# Fitting a minibinder to a helical face of a cAMP-binding domain

How does a small protein grip a surface where greasy side chains lie among charged and polar ones? Covering hydrocarbon releases water, but burying a charge without a partner is costly. That was the problem on this largely helical face of a Peptostreptococcaceae cAMP-binding domain, of the kind found in CRP or protein kinase regulatory subunits.

The target: MKELFRKDYPMFKLVLNSKPDILDKWEVLDFEKDEVICKYNEVYEYFCVLLKGSINIYHTSEKGKTYSQSVYKEGSYFGELEIFHSLPYVCEIKAMNRVRLIRLKKCYFEKWINSDNEVAIYILKSLCKTSYELSKKAIVDTLYSLKFRICDYLITSYESRVKKEHNKFYISKDHLSEHFVVTRRSINRILKDIHDKGYISVYRDKIEILDIDSLIDERESERY

The starting 63-residue binder: SIFDEILLFHLSQLTEKLLDNGIKASNILKAVKSLFEENGISPEFFEEFLKIFKKILKEKKKS

The two are predicted to dock like this:
């Protein structure tokens, strides 16, 4: 067991310090590049720790569209959200390279957390941070209109550009739809409104800022 | 504030879920307190959470 942990990650220390009746319950699994670790729409009742390699986690909406992709590396863990959070999304997990992970069944994960306060605090801090971030996102979604958020995105992109001729930039409408978790119809309605006012020009996925000061004013007129 | 109400809602839902899964109340409080300290959230607001937390504990003891 100890030889499986070559680096000094906090989660590795927590696993190695677990009592024998929990330590014996960890399963070691190996995956080759592109192997599926967790299939989309499957119930997976395991807590997992990544010992070696990298994985892709694809998050999917209720409508089956992938809206985000996360890369987890050695020392990372996953599965605690599915055990404790009632979040309405499903993910698919695939190995990016040769992967070794250990996993613990939900019943033993619950025993581990309840028998080791250090483990419990470590995991609970992560869950509380998720709740905090959800609250921040809910404030933005509740207090700021979609139009405000799109304007703010465009203004921020404009201000981050390299000076000179960069009043034009490429932005995917699919990217906006995924970023804001709204339909393309909603994105198109807002972009058309701003375009018709003369503040931007939209060609397929290419946007030109025509009047940055008016776009800023439009953003402020949408403020909660 | 609206943020405070939304955060309390999310933390309350998490707390109920954790308690239903047998997680120790003391560990839940330590984690929430750590979150508040790390993000500069006022002690007065933590007292509001404590009121809700105690109410949740009472309701679960009665069931």

Every structure and binding outcome here was computed, not measured. Each trial edited the best design so far, which I'll call the reference. Edited residues belong to the binder, and the partners they touch belong to the target.

## p.Asn21Leu

Asn21, ending the binder's first helix, rested against Phe84. Here's what leucine did: it lowered predicted affinity. No reliable pose emerged, so the contacts offered no explanation.

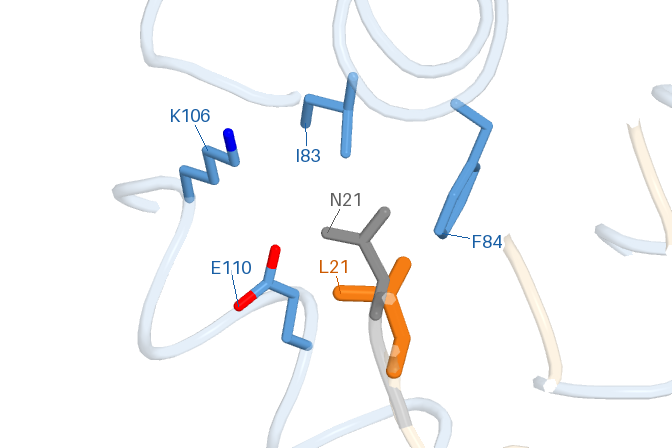
p.Asn21Leu near target Phe84, Lys106 and Glu110, with the old side chain gray, the new one orange and target residues blue. In every panel, a dashed line is a polar contact in that particular model; only those that persist from model to model count as bonds in the text.

## p.Leu7Ile

Leu7, in the first helix, lay against Tyr132 and Ser135. Isoleucine rendered the binder less potent in the prediction, and its placement became uncertain. The two residues are isomers, so I suspect shape: isoleucine branches nearer the backbone.

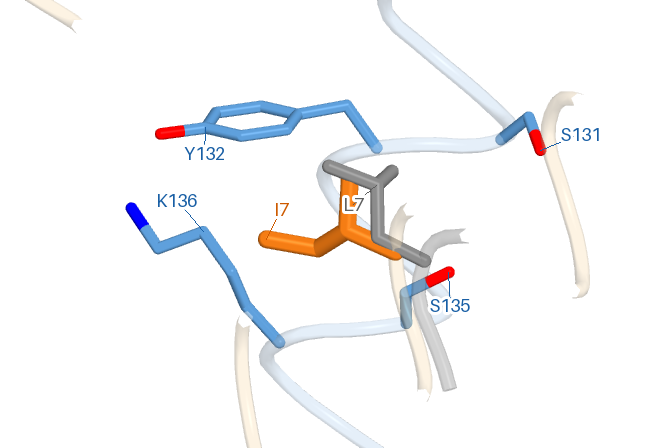
p.Leu7Ile beside target Tyr132 and Ser135.

## p.His10Arg + p.Asn27Asp + p.Lys30Ala

His10 touched Ser131 and Leu134 and hydrogen-bonded to Ser135. In the second helix, Asn27 bonded to Asn117 and touched Ala120 and Ile121, while Lys30 leaned on Ile121.

With these edits, the reference remained by far the better predicted binder. The variant had no dependable pose. Aspartate's charge may have suited those nonpolar neighbours poorly, but no edit was isolated.

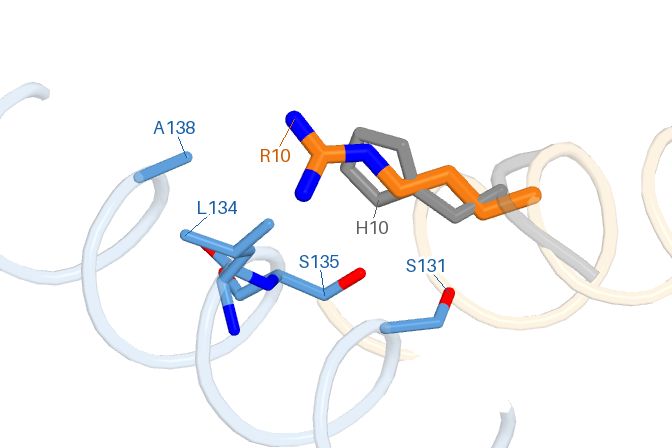
p.His10Arg beside target Ser131, Leu134 and Ser135.

## p.Ile23Tyr + p.Asn39Glu + p.Ile41Leu

Ile23, in the loop after the first helix, contacted Phe84, Ile113 and Leu124. Asn39 and Ile41, around the second helix's end, both touched Tyr132. The trio made predicted binding stronger and was carried forward.

Tyr23 lay against Ile113, Ala120 and Leu124. Glu39 kept Tyr132 and added a salt bridge to Lys129, while Leu41 only grazed Tyr132. Both the ring and the charge pair plausibly helped, though I couldn't divide the credit.

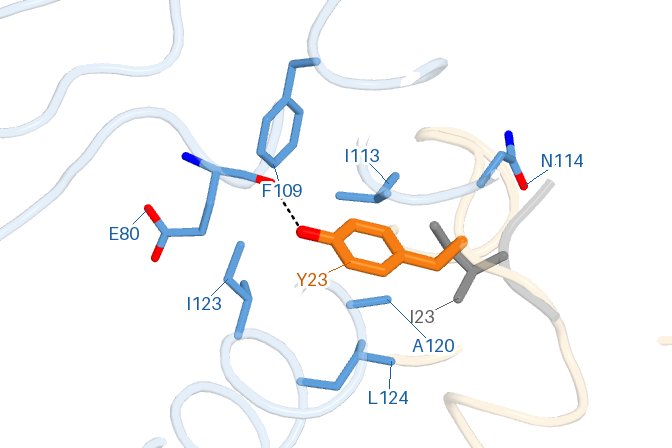
p.Ile23Tyr among target Phe109, Ile113, Ala120 and Leu124.

## p.Phe45Ala

Phe45, in the third helix, had no lasting contact with the target. Here's what alanine did: it raised predicted affinity, and this became the reference.

Ala45 made no steady contact either. Elsewhere, binder Asn21 gained Leu81 and binder Leu41 settled onto Tyr132, while binder Leu35 lost Lys129. Perhaps removing the ring let the helices shift, but the contacts didn't settle the cause.

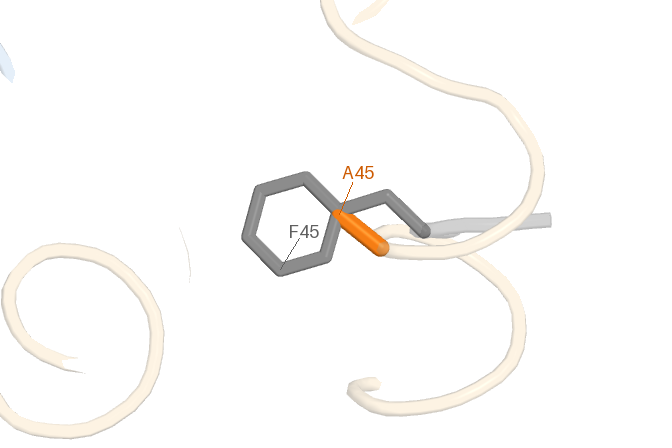
p.Phe45Ala, with no target residue close enough to draw.

## p.Ile6Asn + p.Val32Tyr + p.Glu38Tyr

Ile6 covered Ser135, Ala138 and Ile139. In the second helix, Val32 brushed Cys128 and Glu38 brushed Lys125. These edits rendered the binder far less potent in the model, with no trustworthy pose. An amide on a greasy patch could have been responsible, as could crowding by either tyrosine.

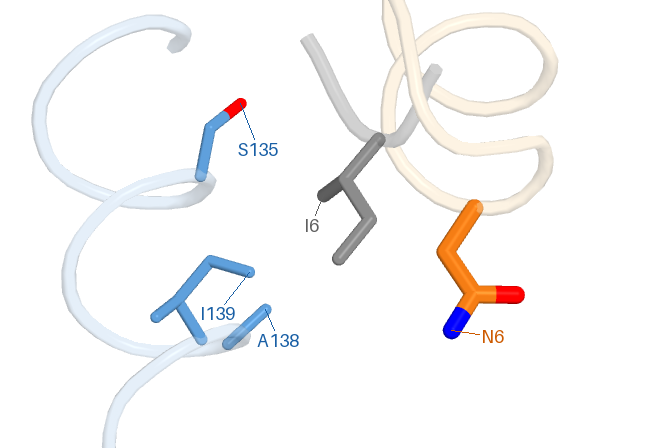
p.Ile6Asn laid onto the reference pose, beside target Ser135, Ala138 and Ile139.

## p.Leu7Tyr + p.Leu14Trp + p.Ala31Asp

Leu7 touched Tyr132 and Ser135, Leu14 touched Leu127 and Cys128, and Ala31 sat against Leu124 and Lys125. Against this variant, the reference stayed much the better predicted binder. The complex could not be placed reliably. Possibly the rings were too bulky, or aspartate was costly beside Leu124.

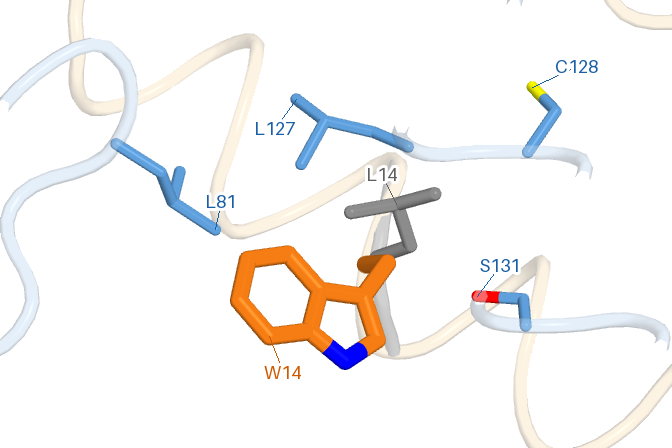
p.Leu14Trp laid onto the reference pose, near target Leu127 and Cys128.

## p.Leu7Tyr + p.Lys24Ile + p.Leu35Ile

Alongside Leu7, on Tyr132 and Ser135, this trial changed loop residue Lys24, hydrogen-bonded to the Asn114 backbone, and Leu35, on Cys128 and Tyr132. The combination made computed binding much weaker and left the pose unresolved. Tyr7 was again a suspect, although either isoleucine could have disturbed the fit.

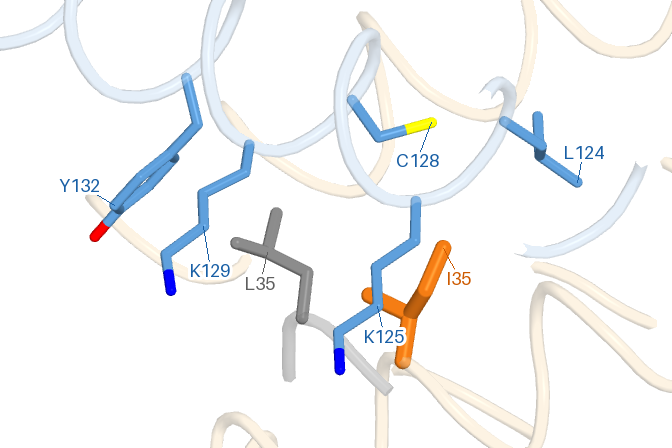
p.Leu35Ile near target Cys128, Lys129 and Tyr132.

## p.Ile2Leu + p.Leu11Ile + p.Glu39Asn

Ile2 grazed Ile139, and Leu11 grazed Cys128 and Ser131. Glu39 paired with Lys129 and touched Tyr132. Here's what the edits did: they sharply lowered predicted affinity, with no credible pose. Asparagine cannot form that salt bridge, but the starting design had docked with it, so the other swaps may have contributed.

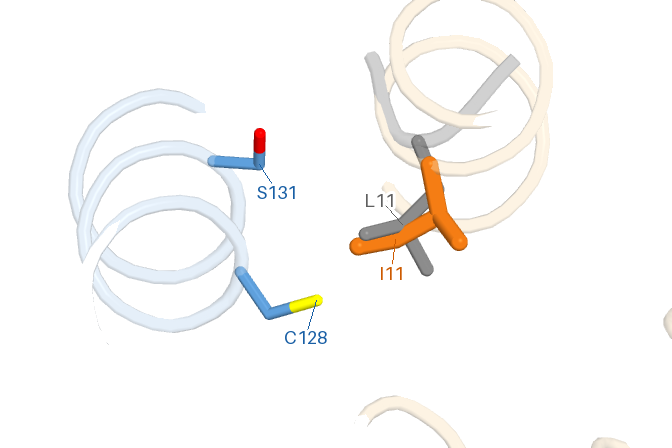
p.Leu11Ile beside target Cys128 and Ser131.

## p.Ile6Val + p.Leu7Met + p.Tyr23Ala

Ile6 and Leu7 shared Ser135 and their other neighbours along that target helix. Tyr23 by now touched Phe109, Ile113, Ile123 and Leu124 and hydrogen-bonded to the Glu80 backbone. The edits rendered the binder less potent in the prediction.

Val6 lost Ala138, Met7 lost Ser135, and Ala23 retained only Leu124. Binder Leu18 and Asn21 picked up Phe84, apparently too little to offset the thinner packing.

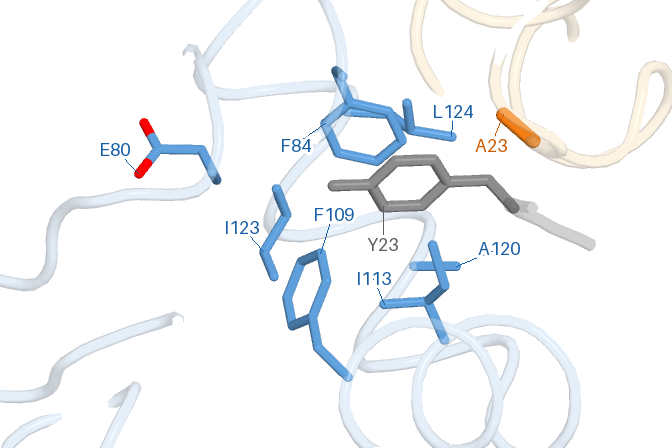
p.Tyr23Ala among target Glu80, Phe109, Ile113 and Leu124.

## p.Ile2Tyr + p.Leu14Glu + p.Tyr23Met

Ile2 skimmed Ile139, Leu14 covered Leu127 and Cys128, and Tyr23 occupied its hydrophobic pocket. After these edits, the reference was still far ahead as a predicted binder.

Tyr2 rested on Ile139. Met23 contacted Phe84, Ile113, Ala120 and Leu124, but not Phe109 or Ile123. Glu14 gave up both partners for a hydrogen bond to His85. Trading nonpolar cover for a charge was probably expensive, though that edit wasn't tested alone.

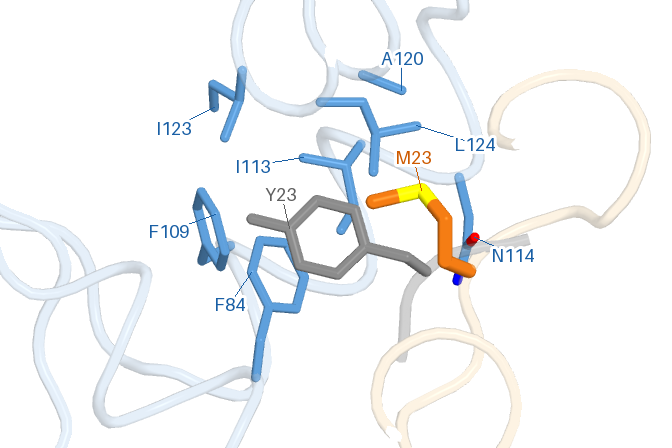
p.Tyr23Met among target Phe84, Ile113, Ala120 and Leu124.

## p.Ile2Met + p.His10Arg + p.Leu18Ala

Ile2 only brushed Ile139. His10 touched Leu134 and bonded to Ser135, and Leu18 contacted Leu81 and Leu124. Together the edits made modelled binding stronger, giving a new reference.

Met2 settled against Ile139. Arg10 lay across Ser131, Leu134 and Ser135, without the hydrogen bond. Ala18 hardly reached its partners, while binder Tyr23 gained Ala120. Longer side chains may have improved coverage while alanine made room. Notice that Arg10 had earlier appeared in a much weaker predicted binder: context mattered.

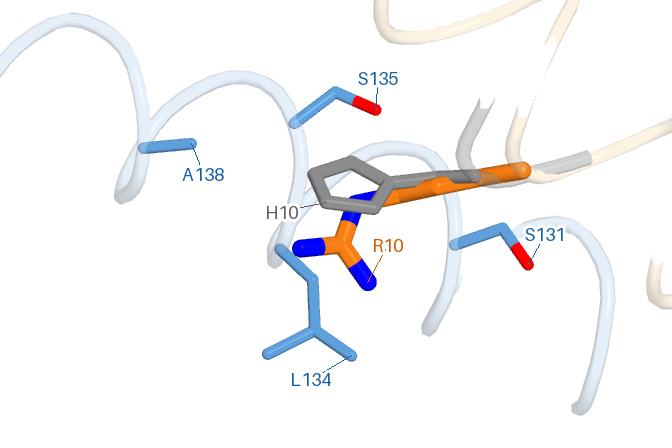
p.His10Arg near target Ser131, Leu134, Ser135 and Ala138.

## p.Asn21Leu + p.Lys55Arg + p.Lys60His

Asn21 now touched Leu81 and hydrogen-bonded to Lys106. The third-helix lysines had no steady partners. Here's what these edits did: they left predicted affinity about unchanged, so the reference stayed.

Leu21 contacted Leu81, Phe109 and Glu110, while Arg55 and His60 found no lasting contact. New packing may have balanced the lost bond. Leucine's earlier penalty evidently depended on its background.

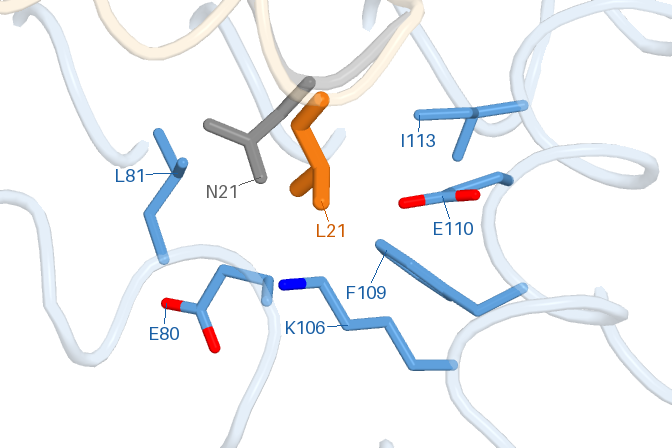
p.Asn21Leu among target Leu81, Lys106, Phe109 and Glu110.

## p.Phe3Asp + p.Leu14Gly + p.Glu39Trp

Phe3 spanned Tyr132, Ser135, Lys136 and Ile139. Leu14 covered Leu127 and Cys128, and Glu39 held Lys129. This set rendered the binder much less potent computationally, with no convincing pose. Losing a ring, a leucine and a charge pair together probably removed too much, and glycine may also have loosened the helix.

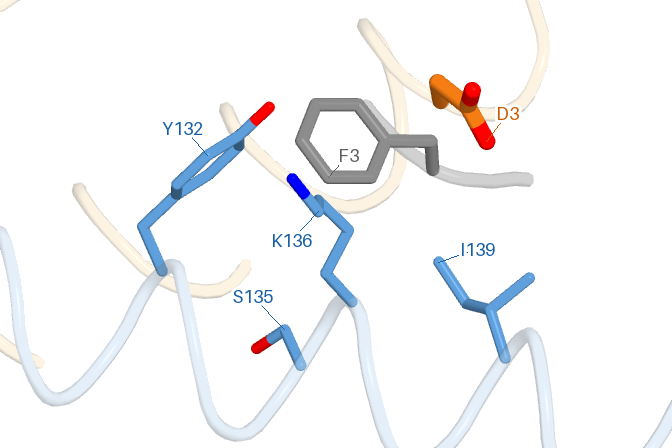
p.Phe3Asp beside target Tyr132, Lys136 and Ile139.

## p.Tyr23Arg

Tyr23 nestled among Phe109, Ile113, Ala120, Ile123 and Leu124. With arginine there, the reference remained far superior in predicted binding. No reliable pose survived. Since this edit stood alone, the loss was its own, likely because the hydrophobic pocket accommodated a charge poorly.

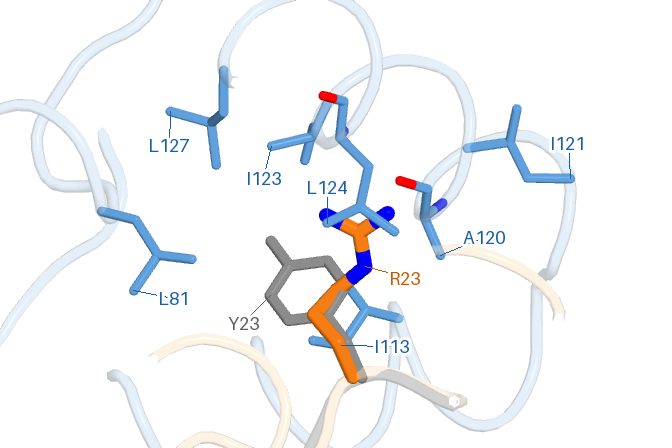
p.Tyr23Arg laid onto the reference pose, among target Ile113, Ala120, Ile123 and Leu124.

## p.Leu7Ser + p.Tyr23Lys + p.Glu39Ile

Leu7 lay on Tyr132 and Ser135, Tyr23 filled the same pocket, and Glu39 paired with Lys129. These edits made predicted binding far weaker, and the docking was uncertain. Lysine probably shared arginine's difficulty, compounded by less packing at position 7 and no possible salt bridge at 39.

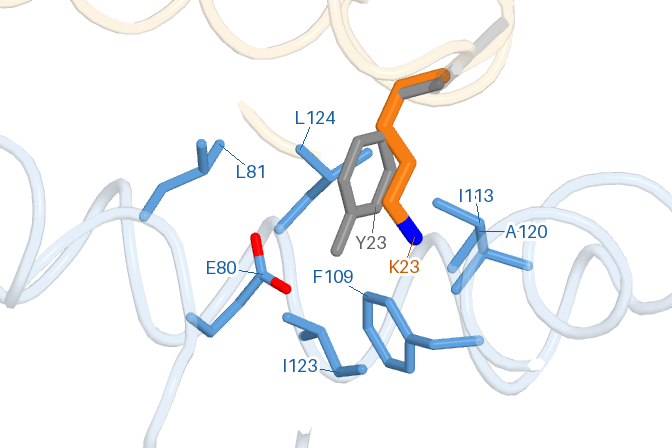
p.Tyr23Lys laid onto the reference pose, among target Phe109, Ile113 and Leu124.

## What this target wanted

The best design combined p.Ile2Met + p.His10Arg + p.Leu18Ala + p.Ile23Tyr + p.Asn39Glu + p.Ile41Leu + p.Phe45Ala. It was predicted to bind far better than the start, with a confidently modelled interface.

Its sequence: SMFDEILLFRLSQLTEKALDNGYKASNILKAVKSLFEEEGLSPEAFEEFLKIFKKILKEKKKS

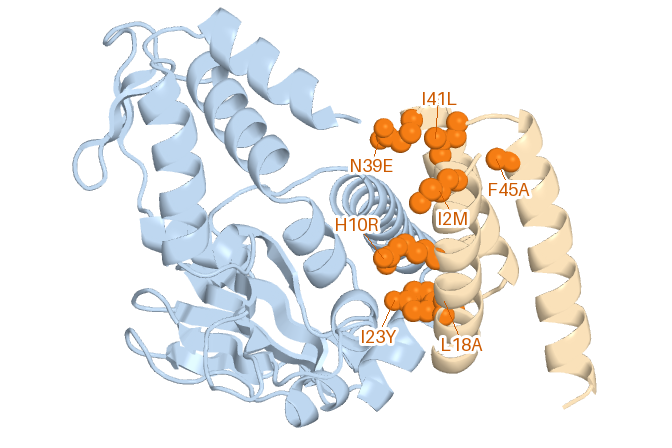
The final complex, with the target pale blue, the binder pale orange and side chains differing from the start as orange spheres.

The predictions favored a nonpolar stripe along the binder's first helix: Met2, Phe3 and Ile6 around target Ile139, Leu7 against Tyr132, and Leu14 over Leu127 and Cys128. They also favored an aromatic side chain, Tyr23, in the pocket around target Ile113 and Leu124, with small Ala31 and larger Leu35 continuing the cover.

Polar binder residues suited the margins, with Lys24 and Asn27 bonding to target Asn117 and Glu39 pairing with Lys129. Arg10 and Ala18 were supported only within a combination, whereas Ala45 helped by itself, without steady target contact.

Above all, the predictions argued against a positive charge at binder position 23 and against replacing Leu7, even with its isomer. Less directly, they discouraged charged or polar residues at positions 3, 6, 14 and 31, and giving up Glu39.